The site on this DUF2913 family protein from the Klebsiella/Raoultella group poses a problem of mixed chemistry. Its mostly helical surface sets leucines, aromatic rings and a methionine among lysines and aspartates, so a binder has to cover nonpolar groups while accommodating charges of both signs. The binder here is an antibody Fv. Every structure and binding change described is a computer prediction, not a laboratory observation.

Target: MNNSRPDINHQQKMADTEHFLWCALIALHLSRIDGKTPSPLMEHIFLQNWLVTAKKQRRFPQTVAKDIDYLIQLSRDLGPSAKLGQRLDTLWKTSIIRPQEDSPLSRLTRVIRILKCQGWSDITLKQRSWTAVKHVDINTEAPAIFILGIDLVECFSDAGDLTKSMDILSTGDADILFNAFKTEGLTIKMHPKKQSYFTIEN

Starting Fv: VH: QVQLVESGGGVVQPGRSLRLSCAASGFTFEFYRMHWVRQAPGKGLEWVALIRENERKKYYSDSVKGRFTISRDNSKNTLYLQLKSLRPDDTAVYYCVGRLPFSDFYGITHWGQGTLVTVSS VL: DIQMTQSPSSLSASIGDRVTITCRASRHIDDDLNWYQHKPGRAPKLLIYEASYSAAGVPSRFSGSGSGTDFTFTISSLQPEDFATYYCQQDYSNPSAFGGGTKVDIK

Computed backbone of the complex, before any changes:
């Protein structure tokens, strides 16, 4: 793969790493649900085998190959003391943090993460789907935050500054939504006419 | 919230010893490889020593090998540097550096503020 | 041990200029080269890792290229906040090593 050059390839490398880490955590979660990993030793063996298999099968792009090799070697060097499950969780949480720690875009990303930890879904919509949402009952079983995908491009600068106010749609508890935004220092206001619509103020 | 705080610097005569400490907080210390880097007055950065996630493997620059000892206590989130047989050319600001070895491309490197060691007769 | 030769040791430039700094390793180090920015009174800041990847939050005007023994760091359009000393660092083998640094001054 010869796409490791210019800035586009950097963002792809970041996305590949986040995907790899997420897949590892999902595999661990499923093994716990199946009762296969009730102890730290069993988790270590499961994750070590999962990593070795992922490498042999070339399940992930070359951009994460060094990361997979590092984790395999660490698991062999330290055994269960490597704390692979905790390490994967920490790495994944770190990988989804916006590179500019204090930009409005990074704050929004952390708001979405806060909501997801509380059982919410995040849904990015194309314009056609965004328009159609107003004609659909949005009282779904799970709370969700809806974002118009083009607004991530148009309302944020390349540095992640919010240059225009941005609308969002929420089907979840408004108090939870306001608290999440307040925690990250973003101002949000209820839309005066449209129930479930909110505006992130710049 | 991430902090690395160095201490133990001071003024000492040549041939004497010092022990530097670095207290870490706000991150999972045991997942990080820890380094000491120094900068002499008017000079560039010089890598000094590295200790891996555990205490098993340690590495030193040739300028300090045999005189300095790096160590860490993961239960106390603390990195150490024992400086023995100090020379005037060891005069520098010493920085504690933590680096997450996984995913270097995220640029996760933490630096302390430094502690000044002055070796003069 | 691997020696890092950085050039130039200093340069003067105006805002908007393109600045180029080079670094040569005494042995092949693949792409395991980092670039740091250091301002007086502050801790050094990682800008580029693995020769060409930008660290978190680093503006796009900073770029790196090269592999093996010859590496280049470029600021495409110099800004007021970019006046600092820049260092390369090999991360291929232990012991690690920094280049001698390049001080970028306002003209």
């Amino acid at each position: 793969m010869n796409n490791s050059r210019p800035d586009i390839n950097h963002q792809q490398k970041m996305a590949d790493t986040e995907h790899f880490l997420w897949c590892a955590l999902i595999a661990l979660h499923l093994s716990r649900i199946d009762g296969k990993t009730p102890s730290p030793l069993m988790e270590h063996i499961f994750l070590q085998n999962w990593l070795v298999t992922a490498k042999k099968q070339r399940r992930f792009p070359q951009t994460v190959a060094k990361d997979i090799d590092y984790l395999i070697q660490l698991s062999r060097d330290l055994g269960p003391s490597a704390k692979l499950g905790q390490r994967l969780d920490t790495l994944w949480k770190t990988s989804i943090i916006r590179p500019q720690e204090d930009s409005p875009l990074s704050r929004l990303t952390r708001v979405i993460r806060i909501l997801k930890c509380q059982g919410w879904s995040d849904i990015t919509l194309k314009q056609r789907s965004w328009t159609a949402v107003k004609h659909v009952d949005i009282n779904t079983e799970a709370p969700a935050i809806f974002i118009l995908g083009i607004d991530l491009v148009e309302c944020f600068s390349d540095a992640g500054d919010l240059t225009k106010s941005m609308d969002i749609l929420s089907t979840g508890d408004a108090d939870i939504l306001f608290n999440a935004f307040k925690t990250e220092g973003l101002t949000i206001k209820m839309h005066p006419k449209k129930q479930s619509y909110f505006t992130i103020e710049n | 919230q991430v902090q690395l705080v160095e201490s133990g610097g001071g003024v000492v005569q040549p041939g004497r010893s010092l022990r530097l400490s670095c207290a870490a907080s706000g991150f999972t210390f045991e997942f990080y490889r820890m380094h000491w880097v120094r900068q002499a007055p008017g000079k560039g950065l010089e890598w000094v020593a590295l200790i891996r996630e555990n205490e098993r493997k340690k590495y030193y620059s040739d300028s300090v090998k045999g005189r300095f000892t790096i160590s860490r206590d993961n239960s106390k989130n603390t990195l150490y540097l024992q400086l023995k047989s100090l020379r005037p050319d060891d005069t520098a600001v010493y920085y504690c550096v933590g680096r997450l070895p996984f995913s270097d491309f995220y640029g996760i490197t933490h630096w302390g503020q430094g502690t000044l060691v002055t070796v003069s007769s | 041990d691997i020696q890092m030769t950085q050039s130039p040791s200093s340069l003067s430039a105006s805002i908007g200029d393109r600045v180029t700094i080079t670094c040569r390793a005494s042995r092949h180090i693949d792409d395991d080269l980092n670039w740091y920015q250091h301002k007086p009174g502050r801790a050094p800041k990682l800008l580029i890792y693995e020769a060409s990847y930008s660290a978190a939050g680093v503006p796009s005007r900073f770029s790196g290229s090269g592999s093996g023994t010859d590496f280049t760091f470029t600021i495409s359009s110099l800004q007021p906040e970019d006046f600092a000393t820049y260092y390369c660092q090999q991360d291929y083998s232990n012991p690690s090593a920094f280049g001698g640094g390049t001080k970028v001054d306002i003209k």

Numbering runs sequentially along each chain, not by an antibody scheme. Binder residues are marked heavy or light, and all others are the target's.

At the start, heavy Phe102 in CDR-H3 lies among target residues including Phe20, Leu21, Leu71 and Leu91, while heavy Phe31 in CDR-H1 rests on Gln86, Arg87 and Thr90. Salt bridges join heavy Glu30 to Lys83, heavy Arg52 to Asp77, light Asp31 and light Asp32 to Lys66, and light Glu50 to Lys13. Each design is made from the incumbent, the best sequence so far, and compared with it.

## Design 1: heavy S103D

The binder with heavy S103D is predicted to underperform the incumbent. Heavy Ser103, in CDR-H3, hydrogen bonds to target Asp67 through both backbone and side chain. The variant cannot be placed reliably on the target, so its contacts are unknown, but a carboxylate facing another carboxylate is a plausible cause. The serine stays.

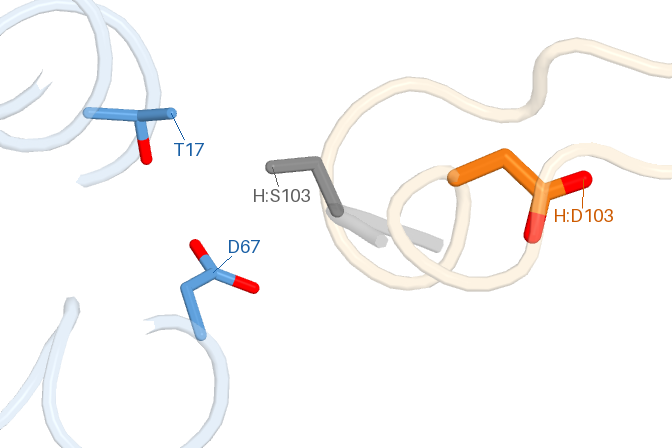
Heavy S103D is shown with the old side chain in gray, the new one in orange, and target Thr17 and Asp67 in blue. These views use one predicted model apiece and draw its polar contacts as dashes; the description keeps to bonds found in a majority of the models.

## Design 2: light S54V

In terms of predicted binding, light S54V puts the binder about on par with the incumbent. This CDR-L2 residue hydrogen bonds to target His10 through its backbone, and valine keeps that bond, which may explain the tolerance. Neighboring light Tyr53 loses its contact with His10. The substitution is not kept.

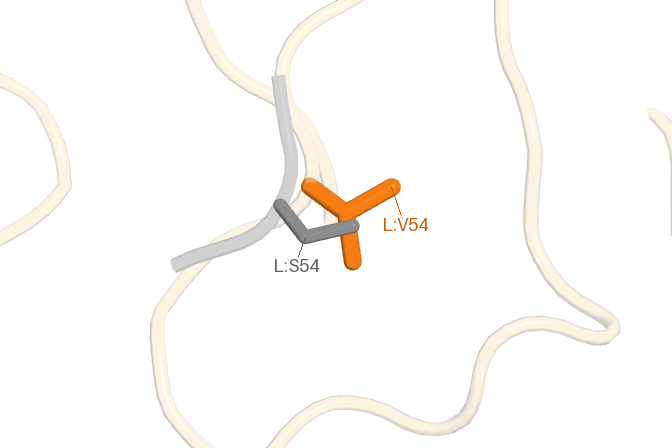
Light S54V is shown with no target residue near enough to be drawn.

## Design 3: light A56W

The binder is changed by light A56W, with essentially no net effect on computed binding. The CDR-L2 alanine has no lasting contact with the target, whereas tryptophan reaches Met14. An added nonpolar contact does not necessarily pay off, and the incumbent stands.

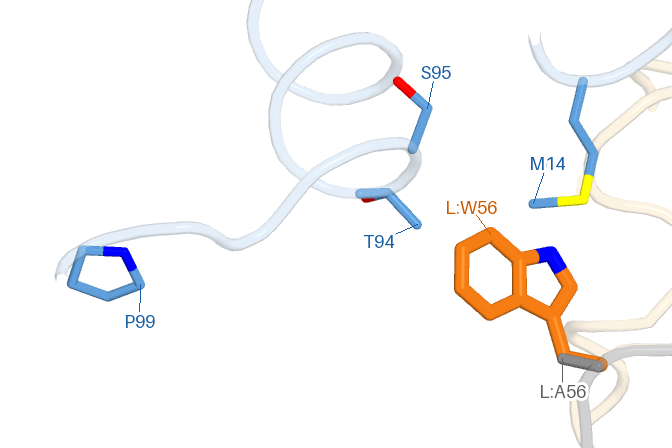
Light A56W is shown with target Met14, Thr94, Ser95 and Pro99.

## Design 4: heavy F31L/S103N

Heavy F31L/S103N is predicted to be unfavorable for binding. Leucine replaces the ring lying on target Gln86, Arg87 and Thr90, and a larger amide replaces the hydroxyl bonded to Asp67. Either could spoil the fit, but no dependable complex emerges and their effects cannot be separated. Both are dropped.

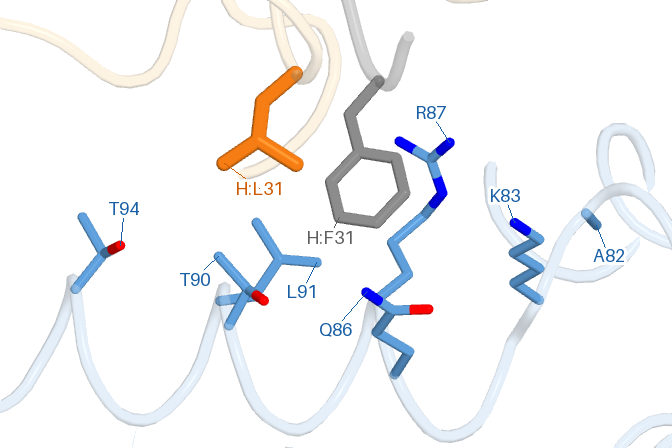
Heavy F31L is shown with target residues including Lys83, Gln86, Arg87 and Thr90.

## Design 5: heavy F31L/light S52Y

The model suggests that heavy F31L/light S52Y leaves affinity lower than before. Light Ser52, in CDR-L2, has no stable target contact to lose, while heavy Phe31 again gives up its ring. The recurrence casts suspicion on the leucine, although it is not tested alone and this variant's binding geometry is also uncertain. Neither substitution is retained.

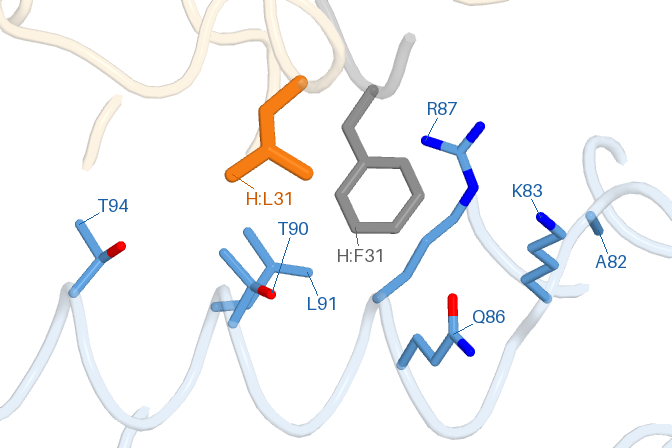
Heavy F31L is shown near target Lys83, Gln86, Arg87, Thr90 and Leu91.

## Design 6: heavy D104A

Relative to the incumbent, heavy D104A strongly favors complex formation in the model. The CDR-H3 aspartate makes no consistent target contact, but alanine settles against Lys13 and Met14, and the framework residue light Tyr49 also meets Lys13. Stripping water from an unpaired carboxylate is costly, so a small nonpolar side chain probably sits more easily on this surface.

The gain comes even though heavy Ser103 gives up its bonds to Asp67 and light Tyr53 leaves His10. This design becomes the incumbent.

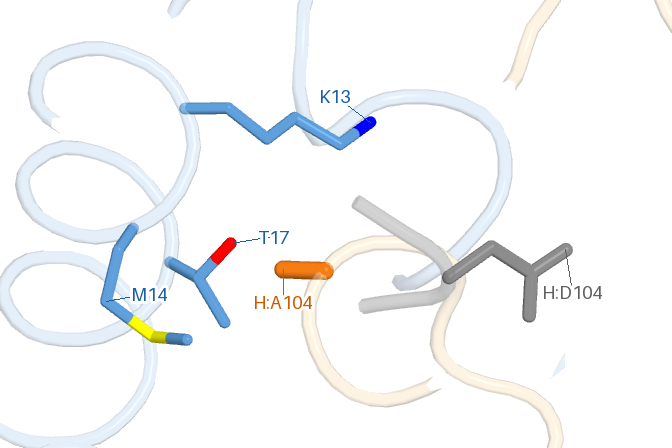
Heavy D104A is shown with target Lys13, Met14 and Thr17, the old binder laid onto the new pose.

## Design 7: heavy S103D beside heavy Ala104

The binder with heavy S103D is predicted to fall far short of the new incumbent. In this background the serine hydrogen bonds to target Lys13. Aspartate instead makes a backbone hydrogen bond to Asp67, with the two negative charges close together. Heavy Ala104 gains contact with Thr17, but heavy Arg52 loses its salt bridge to Asp77. Charge repulsion would account for both this result and design 1, and the serine is retained.

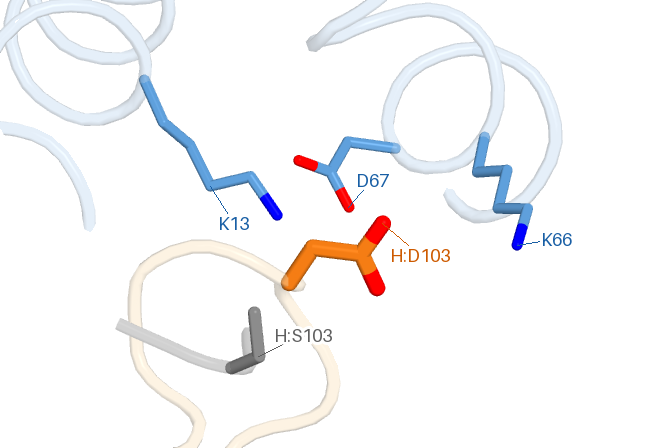
Heavy S103D is shown with target Lys13, Lys66 and Asp67, the old binder superimposed on the new pose.

## Design 8: heavy R33W/I108K

In terms of binding the target, heavy R33W/I108K is expected to make the binder superior to the incumbent. In CDR-H1, tryptophan lies against target Tyr70 as arginine did, now offering a broad aromatic surface. In CDR-H3, isoleucine only grazes Thr94, whereas the longer lysine donates a hydrogen bond to its backbone.

Heavy Phe31 also gains Lys83, while heavy Arg52 parts from Asp77 and heavy Phe102 from Phe20. Either substitution or both could supply the benefit, and they are carried forward together with heavy D104A.

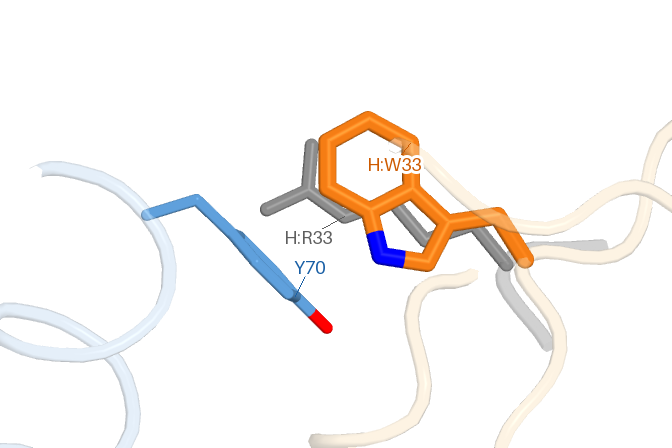
Heavy R33W is shown with target Tyr70.

## Design 9: heavy F31Y/F102Y

The binder is changed by heavy F31Y/F102Y, and predicted binding is impaired. Each ring gains a hydroxyl yet touches less of the target: heavy Tyr31 loses Lys83 and Gln86, and heavy Tyr102 loses Thr17 and Leu21. Among other shifts, heavy Trp33 gains a hydrogen bond to Tyr70, but light Asp31 loses its salt bridge to Lys66. The added polarity may suit these patches poorly, though this pair cannot show which matters. Both phenylalanines stay.

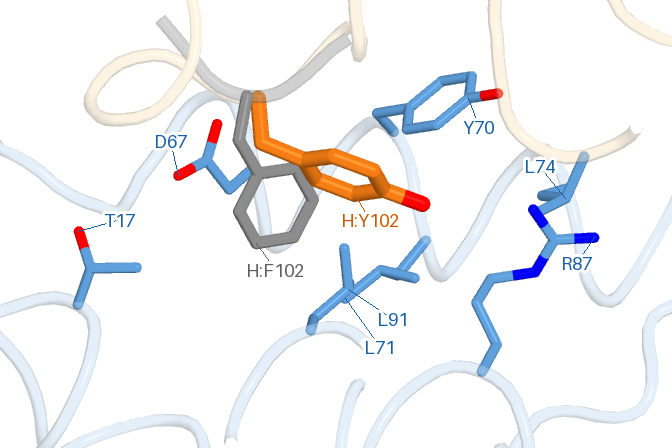
Heavy F102Y is shown with target residues including Thr17, Asp67, Tyr70, Leu71 and Leu91.

## Design 10: heavy F102L/light P95R

Heavy F102L/light P95R is unfavorable for modelled binding. Leucine still touches target Asp67, Tyr70 and Leu91 but no longer reaches Thr17, Leu21 or Leu71, suggesting that it is too small for the patch. Light position 95, in CDR-L3, makes no regular target contact before or after, although replacing proline could alter the loop. The cause remains ambiguous, and the pair is discarded.

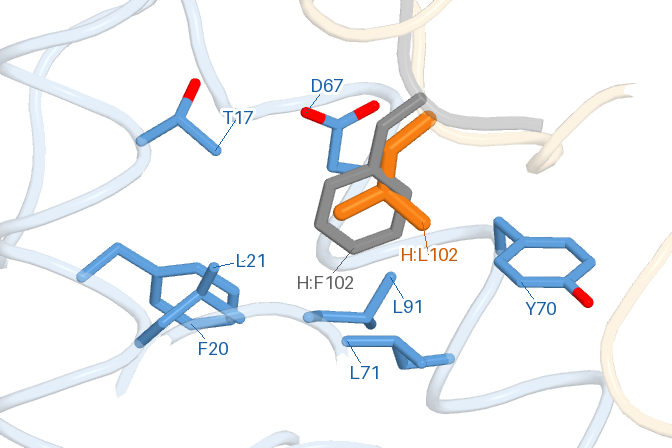
Heavy F102L is shown with target Thr17, Phe20, Leu21, Asp67, Tyr70, Leu71 and Leu91.

## Design 11: heavy F105I

The model suggests that heavy F105I leaves affinity much lower than before. The CDR-H3 phenylalanine spans target Met14 and Thr17 on one side and Leu91, Thr94 and Ser95 on the other. Isoleucine retains only Ser95, and heavy Ala104 slips off Met14. A shorter, branched side chain apparently cannot bridge these helical segments, and renewed hydrogen bonds from heavy Ser103 to Asp67 do not compensate. The incumbent holds.

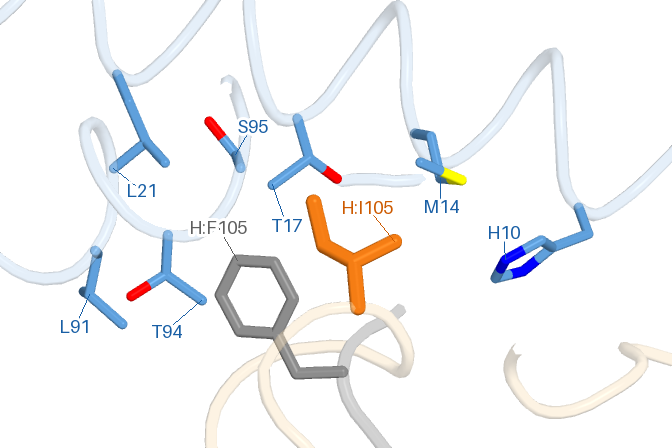
Heavy F105I is shown with target residues including Met14, Thr17, Leu91, Thr94 and Ser95.

## Design 12: light Y53D/A56V

Relative to the incumbent, light Y53D/A56V is computed to disfavor complex formation. Light Asp53 forms a salt bridge with target Lys13, where the tyrosine had packed, and light Val56 lacks the His10 contact that alanine now makes. Light Tyr49 also stops resting on His10 and Lys13. A surface salt bridge competes with water and may not repay this lost packing. Neither substitution is kept.

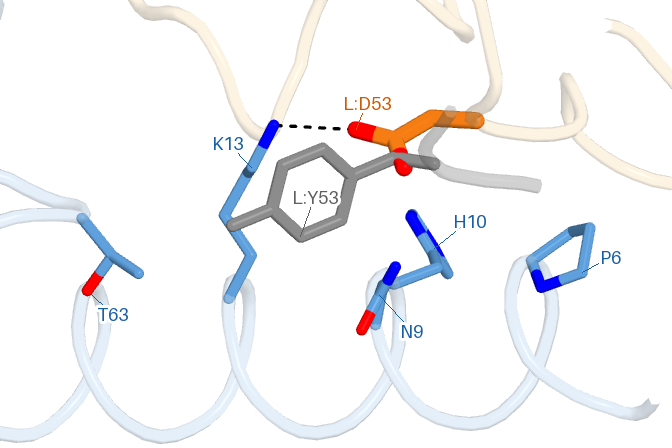
Light Y53D is shown with target Pro6, Asn9, His10, Lys13 and Thr63.

## Design 13: heavy F31S

The binder with heavy F31S is predicted to underperform the incumbent by a wide margin. Phenylalanine covers target Lys83, Gln86, Arg87 and Thr90, while serine merely brushes the last two. The adjacent salt bridge from heavy Glu30 to Lys83 also disappears. The carbon portions of polar side chains can form a packing surface, which probably explains the value of the ring. It stays.

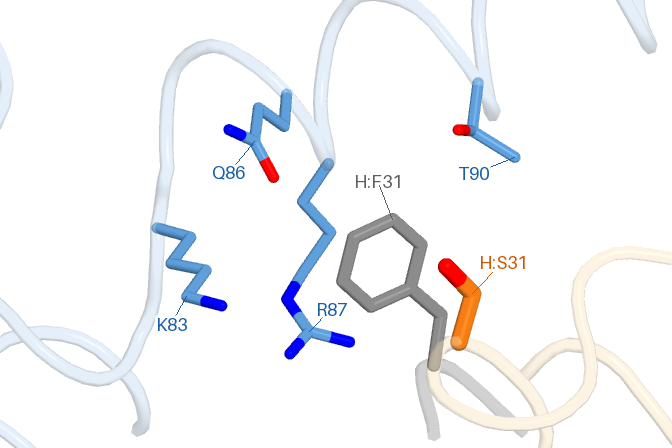
Heavy F31S is shown with target Lys83, Gln86, Arg87 and Thr90.

## Design 14: light S54G

In terms of computed binding, light S54G leaves the binder roughly level with the incumbent. Serine now only skims target His10, and glycine makes a backbone-to-backbone hydrogen bond with Pro6. Its greater flexibility may offset that bond, or, as with valine, the side chain here may simply matter little. The substitution is not adopted.

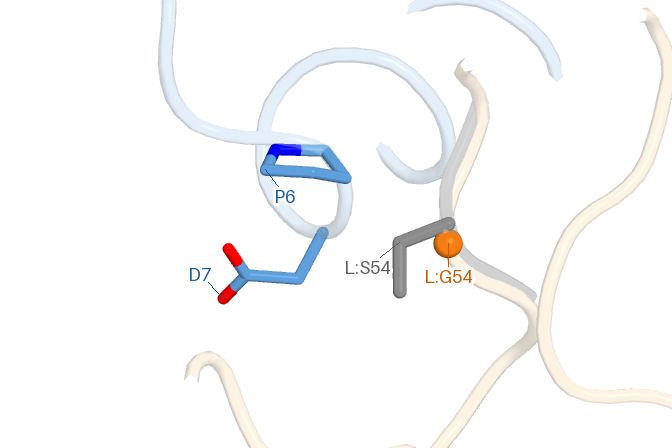
Light S54G is shown with target Pro6 and Asp7.

## Design 15: heavy P101I/light Y53G

The binder is changed by heavy P101I/light Y53G, and a large drop in predicted binding follows. Isoleucine preserves the CDR-H3 contact with target Tyr70 but lacks proline's backbone constraint. Glycine removes the ring from Lys13 and scarcely reaches His10. Light Asp31 and light Asp32 lose their salt bridges to Lys66, and light Tyr49 its hydrogen bond to His10. The light chain's grip appears loosened, through either substitution or both, and the pair is dropped.

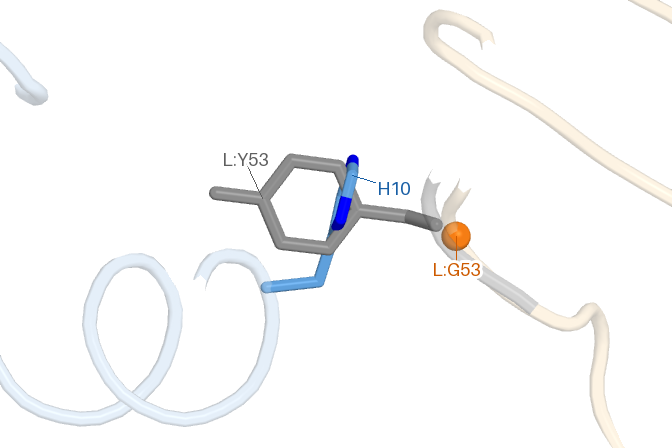
Light Y53G is shown with target His10, the old binder overlaid on the new pose.

## Design 16: heavy F102Y

Heavy F102Y alone is predicted to be unfavorable for binding. As in design 9, tyrosine loses target Thr17 and Leu21, and heavy Trp33 gains a hydrogen bond to Tyr70. Heavy Lys108 releases the Thr94 backbone, and heavy Phe31 leaves Lys83. The hydroxyl is therefore enough to cause a penalty, probably by adding bulk and polarity among leucines. Phenylalanine is retained.

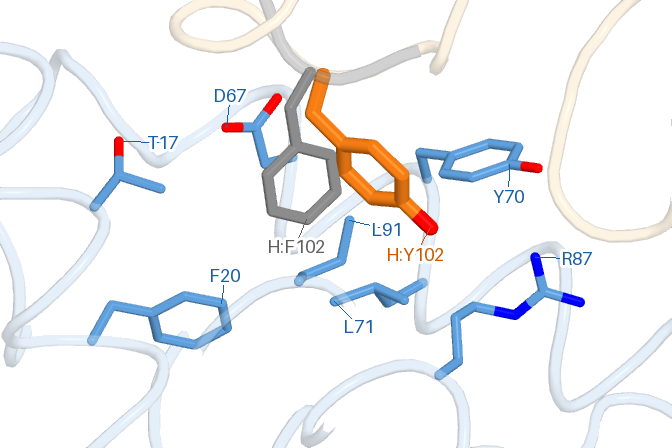
Heavy F102Y is shown with target residues including Thr17, Phe20, Tyr70, Leu71 and Leu91.

## The resulting binder and the target's preferences

The best overall is design 8, which carries heavy R33W/D104A/I108K and is predicted to bind far better than the starting Fv.

Final Fv: VH: QVQLVESGGGVVQPGRSLRLSCAASGFTFEFYWMHWVRQAPGKGLEWVALIRENERKKYYSDSVKGRFTISRDNSKNTLYLQLKSLRPDDTAVYYCVGRLPFSAFYGKTHWGQGTLVTVSS VL: DIQMTQSPSSLSASIGDRVTITCRASRHIDDDLNWYQHKPGRAPKLLIYEASYSAAGVPSRFSGSGSGTDFTFTISSLQPEDFATYYCQQDYSNPSAFGGGTKVDIK

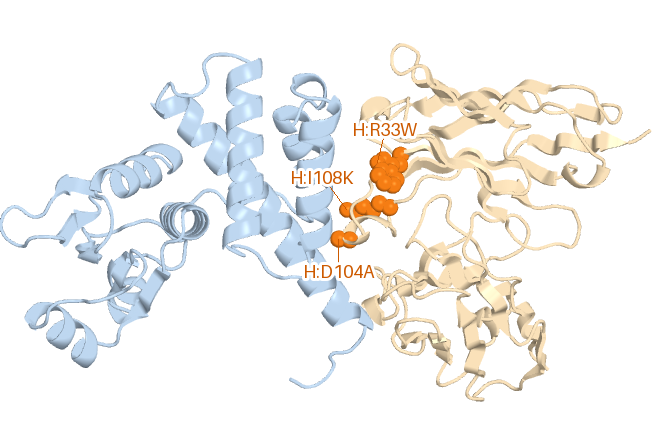
The whole final complex is shown with the target in pale blue, the binder in pale orange, and the heavy R33W/D104A/I108K side chains as orange spheres.

The predictions favor an interface carried by phenylalanines: heavy Phe31 against target Lys83, Gln86, Arg87 and Thr90, heavy Phe102 among Leu21, Leu71 and Leu91, and heavy Phe105 between Met14 and Leu91. Within CDR-H3 they favor small, uncharged residues, serine at heavy 103 and alanine at heavy 104. Heavy Trp33 on Tyr70 and heavy Lys108 at the Thr94 backbone are supported as a pair.

Around this core, the favored design keeps acidic partners for target Lys13, Lys66 and Lys83. It also keeps heavy Pro101 and light Tyr53, although these are changed only in combinations. The single substitutions at light 54 and light 56 make little predicted difference. The predictions argue against aspartate at heavy 103 or heavy 104, a hydroxyl on heavy Phe102, and smaller side chains in place of the central rings.